Interviewer: What surface does this minibinder cover?

Designer: A mostly helical face of a DUF7674 domain-containing protein from Burkholderiales, where aromatic and aliphatic side chains lie among charged ones.

Interviewer: The target sequence is: MIEQNQVMPLLLQACPSFEEDWLAHLAEYGDEPLLYVIAGDLARHLLMLHRAGRDQELIPVVGAIEHMHVEGSLWVKEFATIGILEGVQNVWAHDRASLNEFEQMLGPESRRWWLGLNDFWDGKTAQVLPSA

The binder starts as: RALRGRDYRGVREAFELFAENPSILREDLGREFKQIARKAAFVAERADEDGDDDDEEELEQLLRELEVVGARILRRYQ

The predicted pose of the binder on its target:
């Protein structure tokens, strides 16, 4: 099972180019990292990679997100969804083509959460639940 | 629309800026602010119902995150 303290090592192993942003975050906020803030910064980094034609580097990140959804603790599953996936939706919101491409890269469990997140925003559910 | 209270100046000032400039809420930082505020509101309601110290600690952490995003909004849009 993936616990909260394993999330950042997993993400950095999947996306080594994000390490500079992570170190900057630690320099500013140090002893208590702000994981929802960093999820937004990750989403901005991933959009930069996508626009630079570096989708090969996104594949391991999507794999890590799927791993967290499959094997994460309840907290890790929630963070993967309302932190990371929602972060991508927030940051990529004005680039519909790119957002659709990111969705197509998602593994099966992450895609269920992504669709559940959409259902929640559409008012179809009272809380974020994985789609059937 | 979680009003987070008097301990977090950047949060309050960000809300005031949204009232004057609602389009900011459609941008990445505005969306992030709402994301964290929604989570904080859920946790605050649960903490109020159960009085659990773990829920209070989670709320404090989320308010710190919200303060950071609020400060980023103020820097970008002022």
């Amino acid at each position: 099972m993936i616990e909260q303290n394993q999330v950042m090592p997993l993400l950095l192993q999947a996306c080594p180019s994000f390490e500079e942003d992570w170190l900057a975050h630690l320099a500013e906020y140090g002893d208590e990292p702000l994981l929802y803030v960093i999820a937004g910064d990750l989403a901005r980094h991933l959009l930069m990679l996508h626009r630079a034609g570096r989708d090969q580097e996104l594949i391991p990140v999507v794999g890590a997100i799927e791993h967290m959804h499959v094997e994460g603790s309840l907290w890790v599953k929630e963070f993967a969804t309302i932190g990371i996936l929602e972060g991508v939706q927030n940051v990529w919101a004005h680039d519909r083509a790119s957002l659709n491409e990111f969705e197509q890269m998602l593994g099966p469990e992450s895609r269920r959460w992504w669709l559940g997140l959409n259902d929640f925003w559409d008012g179809k559910t009272a809380q974020v639940l994985p789609s059937a | 629309r979680a009003l987070r209270g008097r301990d977090y100046r950047g949060v309050r000032e960000a809300f005031e800026l949204f009232a004057e400039n609602p389009s900011i809420l459609r941008e990445d930082l505005g969306r992030e602010f709402k994301q964290i505020a929604r989570k904080a509101a859920f946790v605050a309601e649960r903490a109020d119902e159960d009085g659990d110290d773990d829920d209070e600690e989670e709320l404090e952490q989320l308010l710190r995150e919200l303060e950071v995003v609020g400060a980023r909004i103020l820097r970008r849009y002022q």

How are its variants judged?

Designer: Every structure and outcome here is computed by a model, with nothing measured in an experiment. Each variant is built on the best design so far and compared with it.

Interviewer: What happens with Glu27→Leu and Glu65→Pro in the binder?

Designer: Glu27, in a loop, grazes target His94. Glu65, in helix 4, rests against target Leu34 and Tyr36 and hydrogen-bonds to the backbone of Tyr36 and Val37. Predicted binding is greatly reduced, and no reliable pose emerges. Proline cannot make those bonds and may distort the helix, though either mutation could contribute.

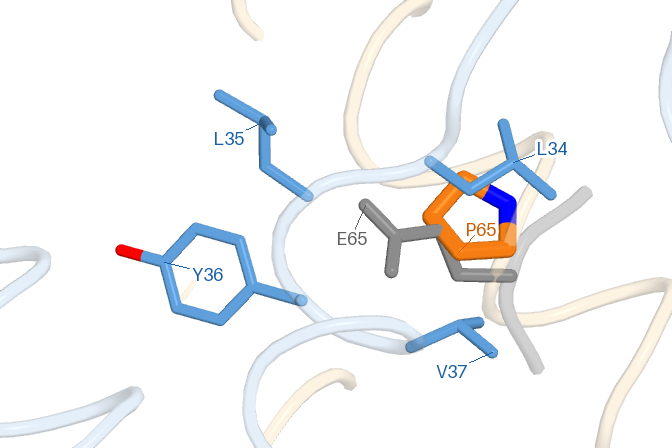
Glu65→Pro near target Leu34, Leu35, Tyr36 and Val37, with the old side chain gray, the new one orange and target residues blue. Each close-up shows one of several predicted models, with close polar atoms joined by dashes; some don't hold up in repeat predictions, and the text doesn't count them.

Interviewer: And Arg31→Gly with Glu32→Met?

Designer: Both sit in helix 3, where Arg31 touches target Asn90 and Ala93, and Glu32 forms a salt bridge with target Arg44. The variant ranks far lower. Glycine bonds to Asn90 through its backbone, and methionine meets target Gly40. Lost packing, lost charge pairing and a floppier helix are all plausible causes.

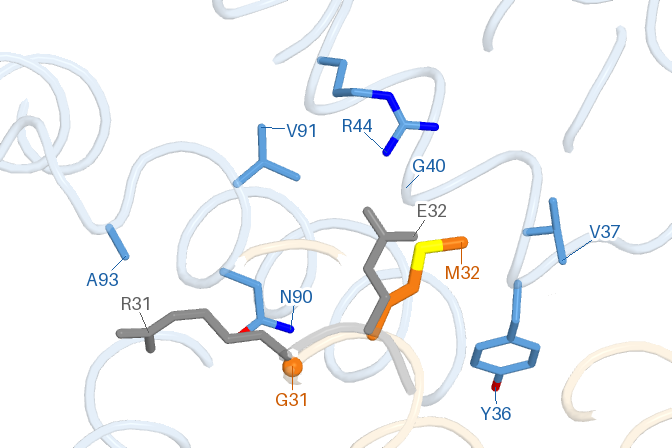
Arg31→Gly and Glu32→Met, with target Gly40, Arg44, Asn90 and Ala93.

Interviewer: What about Arg26→His with Val68→Phe?

Designer: Arg26, in helix 2, bonds through its backbone to target His94, while Val68, in helix 4, nestles against target Tyr29, Leu34 and Val37. Predicted affinity decreases. Both replacements keep the same partners, so the contacts don't explain it.

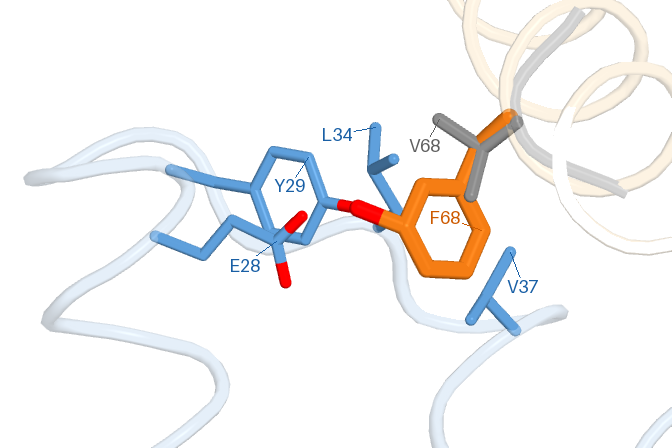
Val68→Phe beside target Tyr29, Leu34 and Val37.

Interviewer: How do Gln35→Lys and Gln61→Arg fare?

Designer: Gln35, in helix 3, touches target Glu86 and hydrogen-bonds to Asn90 and the backbone of Ile82 and Gly83. Gln61, in helix 4, skims the target loop from Glu32 to Leu34. Predicted binding is improved, and both mutations are carried forward. Lys35 lies against Ile82 and Glu86 and bonds to the Gly83 backbone, while Arg61 only brushes the loop. The binder's Glu32 trades target Arg44 for Asn90, which the backbone of binder Arg31 also engages. Positive charge probably suits the nearby target glutamates, but neither mutation can be credited alone.

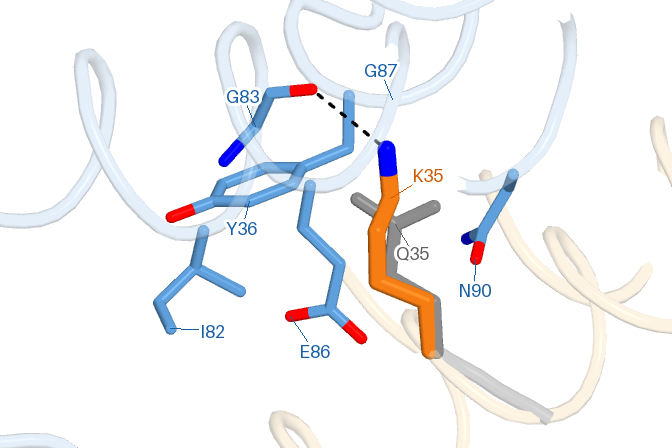
Gln35→Lys among target Ile82, Gly83, Glu86 and Asn90.

Interviewer: What do Leu29→Phe and Arg31→Lys do?

Designer: Leu29, in helix 3, just reaches target Arg44, and Arg31 lies on target Asn90 and Ala93. Predicted affinity decreases sharply. Phenylalanine settles against Arg44, but lysine loses Ala93 and the hydrogen bond to Asn90, and binder Arg26 releases target His94. Those losses may outweigh the added packing.

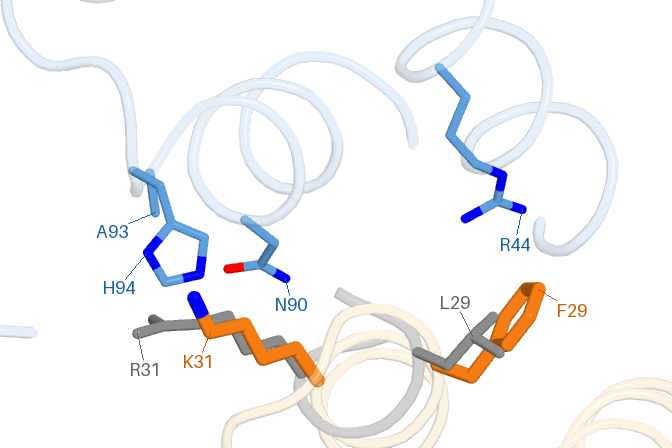
Leu29→Phe and Arg31→Lys, with target Arg44, Asn90, Ala93 and His94.

Interviewer: And Glu27→Asn with Arg72→Asn?

Designer: Glu27 grazes target His94. Arg72, in helix 4, pairs with target Asp41, though close to the target's positive Arg44. This ranks much lower. Neither asparagine holds a contact, suggesting that the salt bridge is worth the nearby repulsion, although the loop mutation may also cost something.

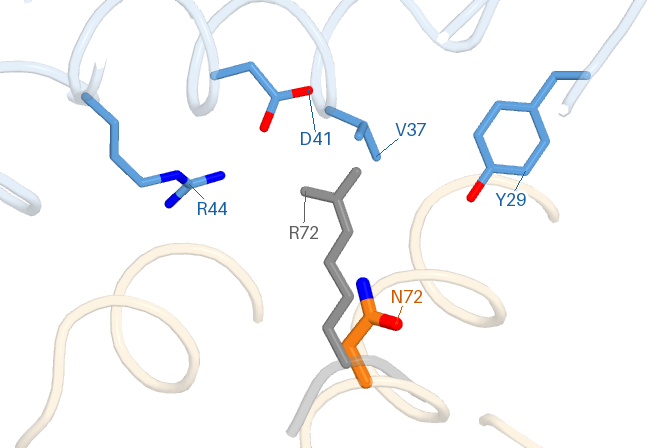
Arg72→Asn near target Asp41 and Arg44.

Interviewer: What about Lys35→Gln with Glu65→Asp?

Designer: Lys35 engages target Ile82, Gly83 and Glu86, and Glu65 now bonds to the target backbone at Leu35, Tyr36 and Val37. Predicted binding is greatly reduced, with no dependable placement of the binder. Since the starting design docks with Gln35, I suspect aspartate is too short to reach that backbone.

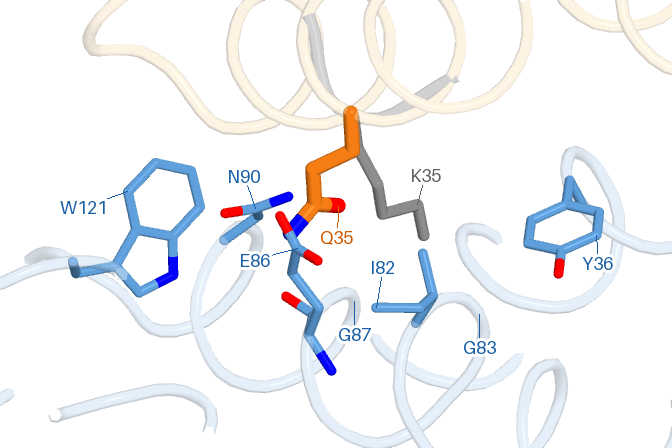
Lys35→Gln, with the variant laid onto the earlier pose, near target Ile82, Gly83 and Glu86.

Interviewer: And Glu27→Lys alone?

Designer: The loop glutamate has only that glancing contact with target His94. The variant ranks far lower. Lysine finds no steady partner, and binder Arg26 and Arg31 lose contacts with target His94, Asn90 and Ala93. Reversing the charge may unsettle this arginine-rich stretch of the binder.

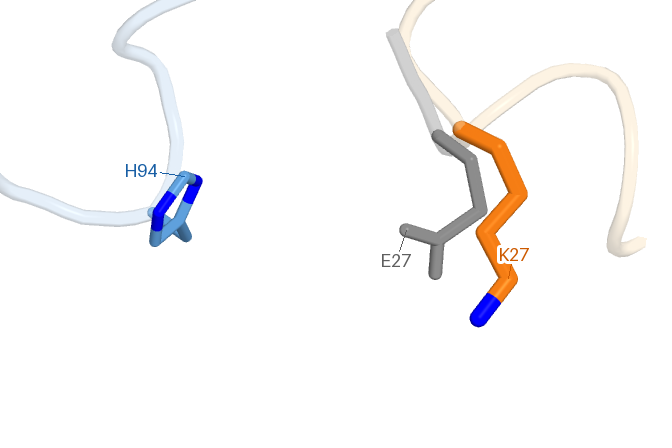
Glu27→Lys with target His94.

Interviewer: How about Arg38→Lys with Arg64→Leu?

Designer: Arg38, in helix 3, forms a salt bridge with target Glu86 and leans on Phe120 and Trp121. Arg64, in helix 4, touches target Leu34. Predicted affinity decreases steeply. Lysine keeps the aromatic contacts without the bridge, and leucine hardly reaches Leu34. Arginine's broad guanidinium group may serve the acid and rings together, though the two mutations aren't separated.

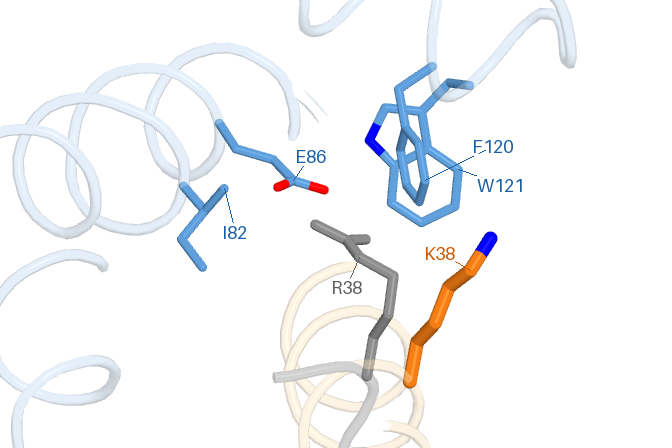
Arg38→Lys beside target Glu86, Phe120 and Trp121.

Interviewer: What does Lys39→His do?

Designer: Lys39, in helix 3, makes a salt bridge with target Glu78. Predicted binding is reduced. Histidine touches target Tyr36, Glu78 and Ile82 and hydrogen-bonds to Tyr36, but it is mostly neutral, and these contacts apparently cannot replace a positive charge here.

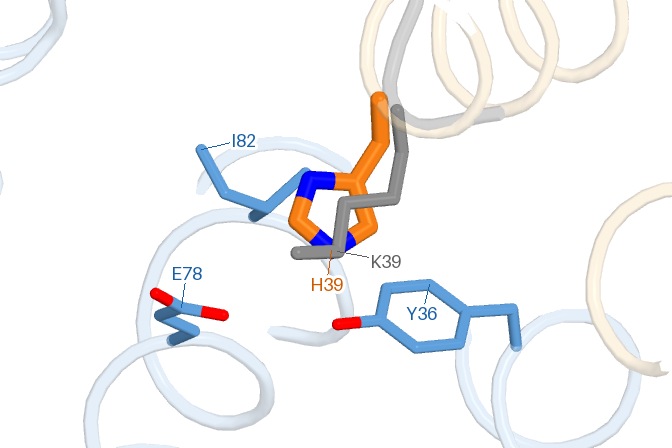
Lys39→His among target Tyr36, Glu78 and Ile82.

Interviewer: And Arg31→Lys with Arg38→Tyr?

Designer: Arg31 covers target Asn90 and Ala93, while Arg38 meets target Glu86, Phe120 and Trp121. The pair ranks much lower. Lysine retains only Asn90 and tyrosine only Phe120, so both probably contribute.

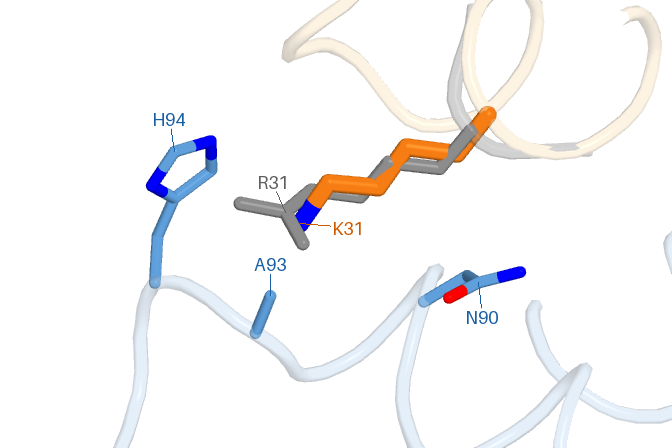
Arg31→Lys near target Asn90, Ala93 and His94.

Interviewer: What comes of Glu58→Gly with Glu65→Tyr?

Designer: Glu58, in helix 4, hydrogen-bonds to target Trp75 near the like-charged Glu78. Glu65 holds the target backbone from Leu35 to Val37. Predicted binding is greatly reduced, and the pose is uncertain. Tyrosine probably cannot reproduce the carboxylate's bonds, and glycine may loosen the helix.

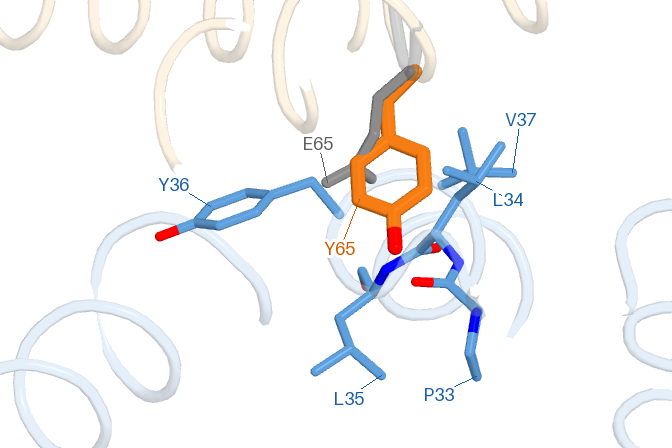
Glu65→Tyr, with the variant laid onto the earlier pose, beside target Pro33 through Val37.

Interviewer: And Lys39→Ala with Gly51→Asp?

Designer: Lys39 pairs with target Glu78, whereas Gly51 sits in a loop with no lasting target contact. There is a large decrease in predicted affinity. Neither new residue engages the target. The missing salt bridge is a likely cause, though replacing a loop glycine could also strain the binder.

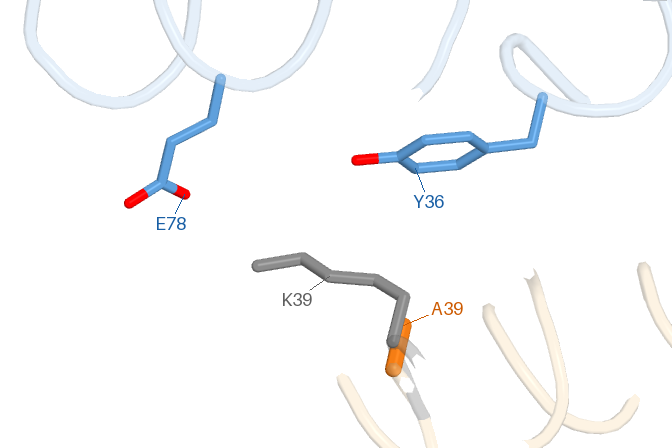
Lys39→Ala with target Tyr36 and Glu78.

Interviewer: What about Phe15→Arg?

Designer: Phe15, in helix 1, has no steady contact with the target. The variant ranks higher and becomes the best design so far. Arginine has no such contact either. Binder Lys35 gains a bond to the backbone of target Ile82, so the effect may be indirect, but the contacts offer no clear explanation.

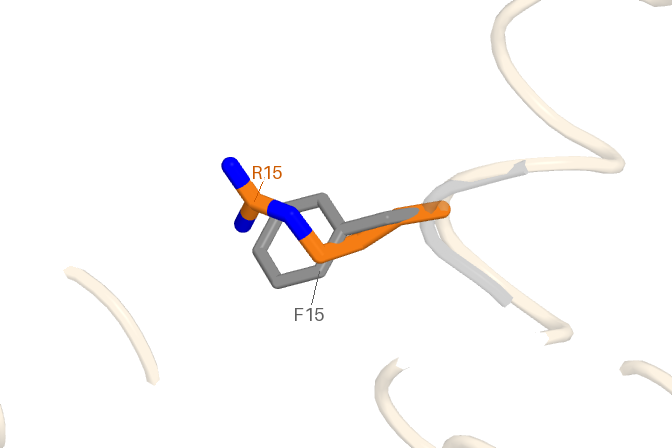
Phe15→Arg, with no target residue close enough to draw.

Interviewer: How does Lys35→Glu fare?

Designer: Lys35 now bonds to the backbone of target Ile82 and Gly83 and lies against Glu86. Predicted binding is sharply reduced. Glutamate touches target Glu86 and Trp121 but loses both bonds. It probably repels Glu86, and it cannot donate hydrogen bonds to backbone carbonyls.

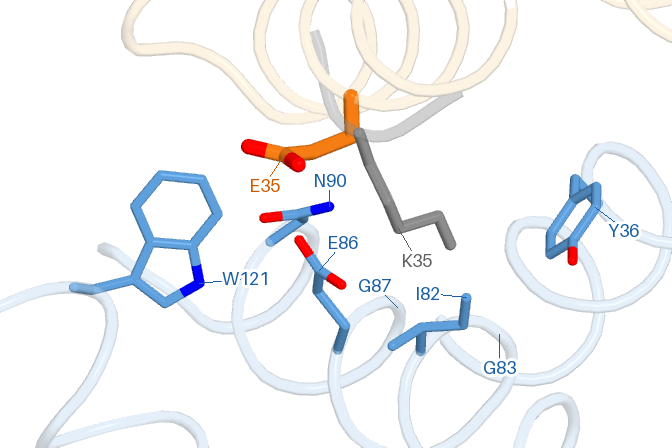
Lys35→Glu among target Ile82, Gly83, Glu86 and Trp121.

Interviewer: And Glu65→Leu?

Designer: Glu65 fits against target Leu34, Tyr36 and Val37 while bonding to the backbone there. This ranks far lower. The binder adopts a different pose, with leucine touching only Leu34. Despite its hydrophobic neighbours, this position seems to need a carboxylate that reaches the backbone amides, consistent with the proline, aspartate and tyrosine variants.

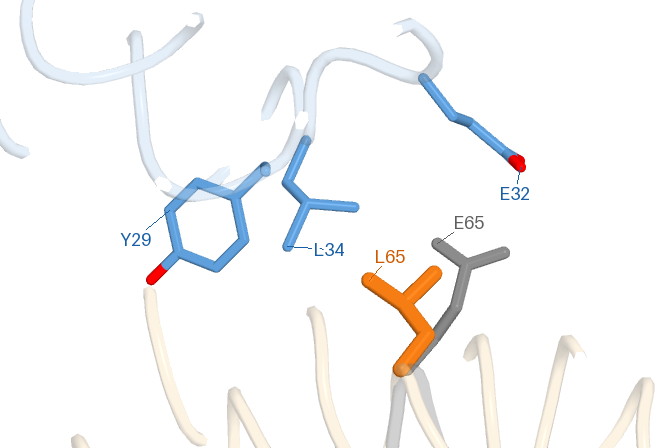
Glu65→Leu, with the old binder laid onto the new pose, near target Tyr29, Glu32 and Leu34.

Interviewer: What does Arg31→Tyr do?

Designer: Arg31 rests on target Asn90 and Ala93. Predicted affinity decreases. Tyrosine keeps only Asn90, which binder Glu32 leaves for target Arg44. Glycine and lysine also miss Ala93, so arginine's reach may matter.

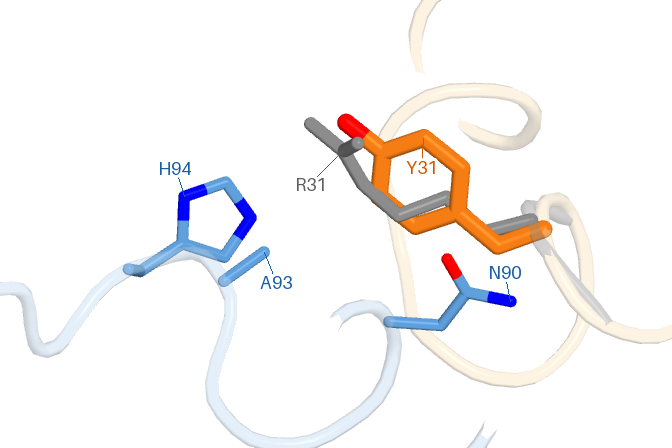
Arg31→Tyr beside target Asn90, Ala93 and His94.

Interviewer: And Glu58→Asp?

Designer: Glu58 hydrogen-bonds to target Trp75. Predicted binding is essentially unchanged, and Glu58 stays. The shorter aspartate holds no contact, which suggests that bond contributes little.

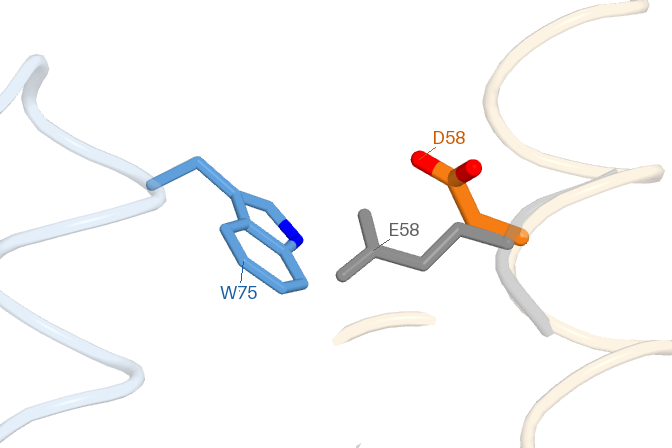
Glu58→Asp with target Trp75.

Interviewer: What about Lys35→Leu with Arg72→Ile?

Designer: Lys35 engages target Ile82, Gly83 and Glu86, and Arg72 pairs with target Asp41. The variant ranks much lower. The pose shifts, and neither replacement keeps a steady contact, presumably because hydrocarbon side chains cannot satisfy those polar partners.

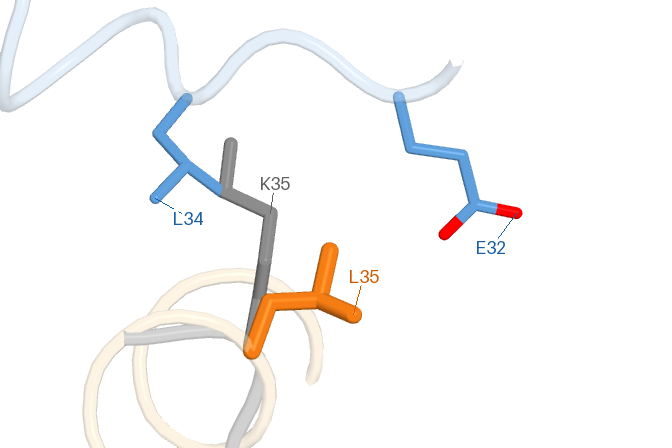
Lys35→Leu, with the old binder laid onto the new pose, and target Glu32 and Leu34.

Interviewer: Which design is best overall?

Designer: The one carrying Phe15→Arg, Gln35→Lys and Gln61→Arg. It ranks far higher than the start, with a confidently predicted interface in which binder Arg61 and Arg64 both form salt bridges with target Glu32.

Its sequence is: RALRGRDYRGVREARELFAENPSILREDLGREFKKIARKAAFVAERADEDGDDDDEEELERLLRELEVVGARILRRYQ

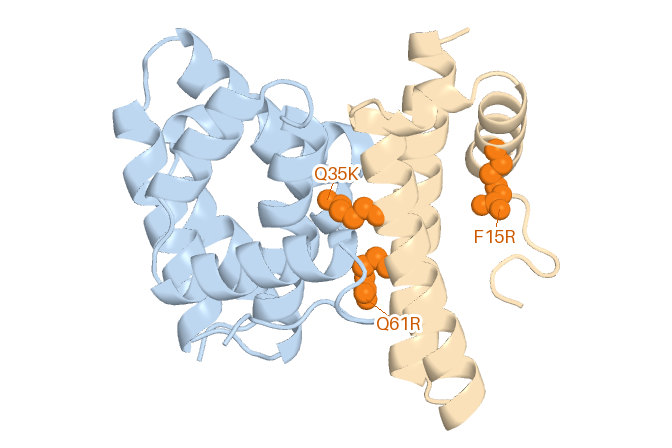
The final complex, with the target pale blue, the binder pale orange and side chains that differ from the start as orange spheres.

Interviewer: So what does this target want from a binder?

Designer: The predictions favor glutamate at binder position 65, bonding to the target backbone from Leu35 to Val37, and positive side chains facing the target's acids: Lys35 and Arg38 at Glu86, Lys39 at Glu78, and Arg72 at Asp41. The evidence for Arg38 and Arg72 comes only from paired mutations, as does that for Arg61, Arg64 and the compact Val68. They also favor binder Arg31 across target Asn90 and Ala93, plus Glu27 and Arg15 despite little or no direct contact, while position 58 accepts either acid.

They disfavor replacing Glu65, reversing the charge at 27 or 35, and trading a salt bridge for extra packing at 39.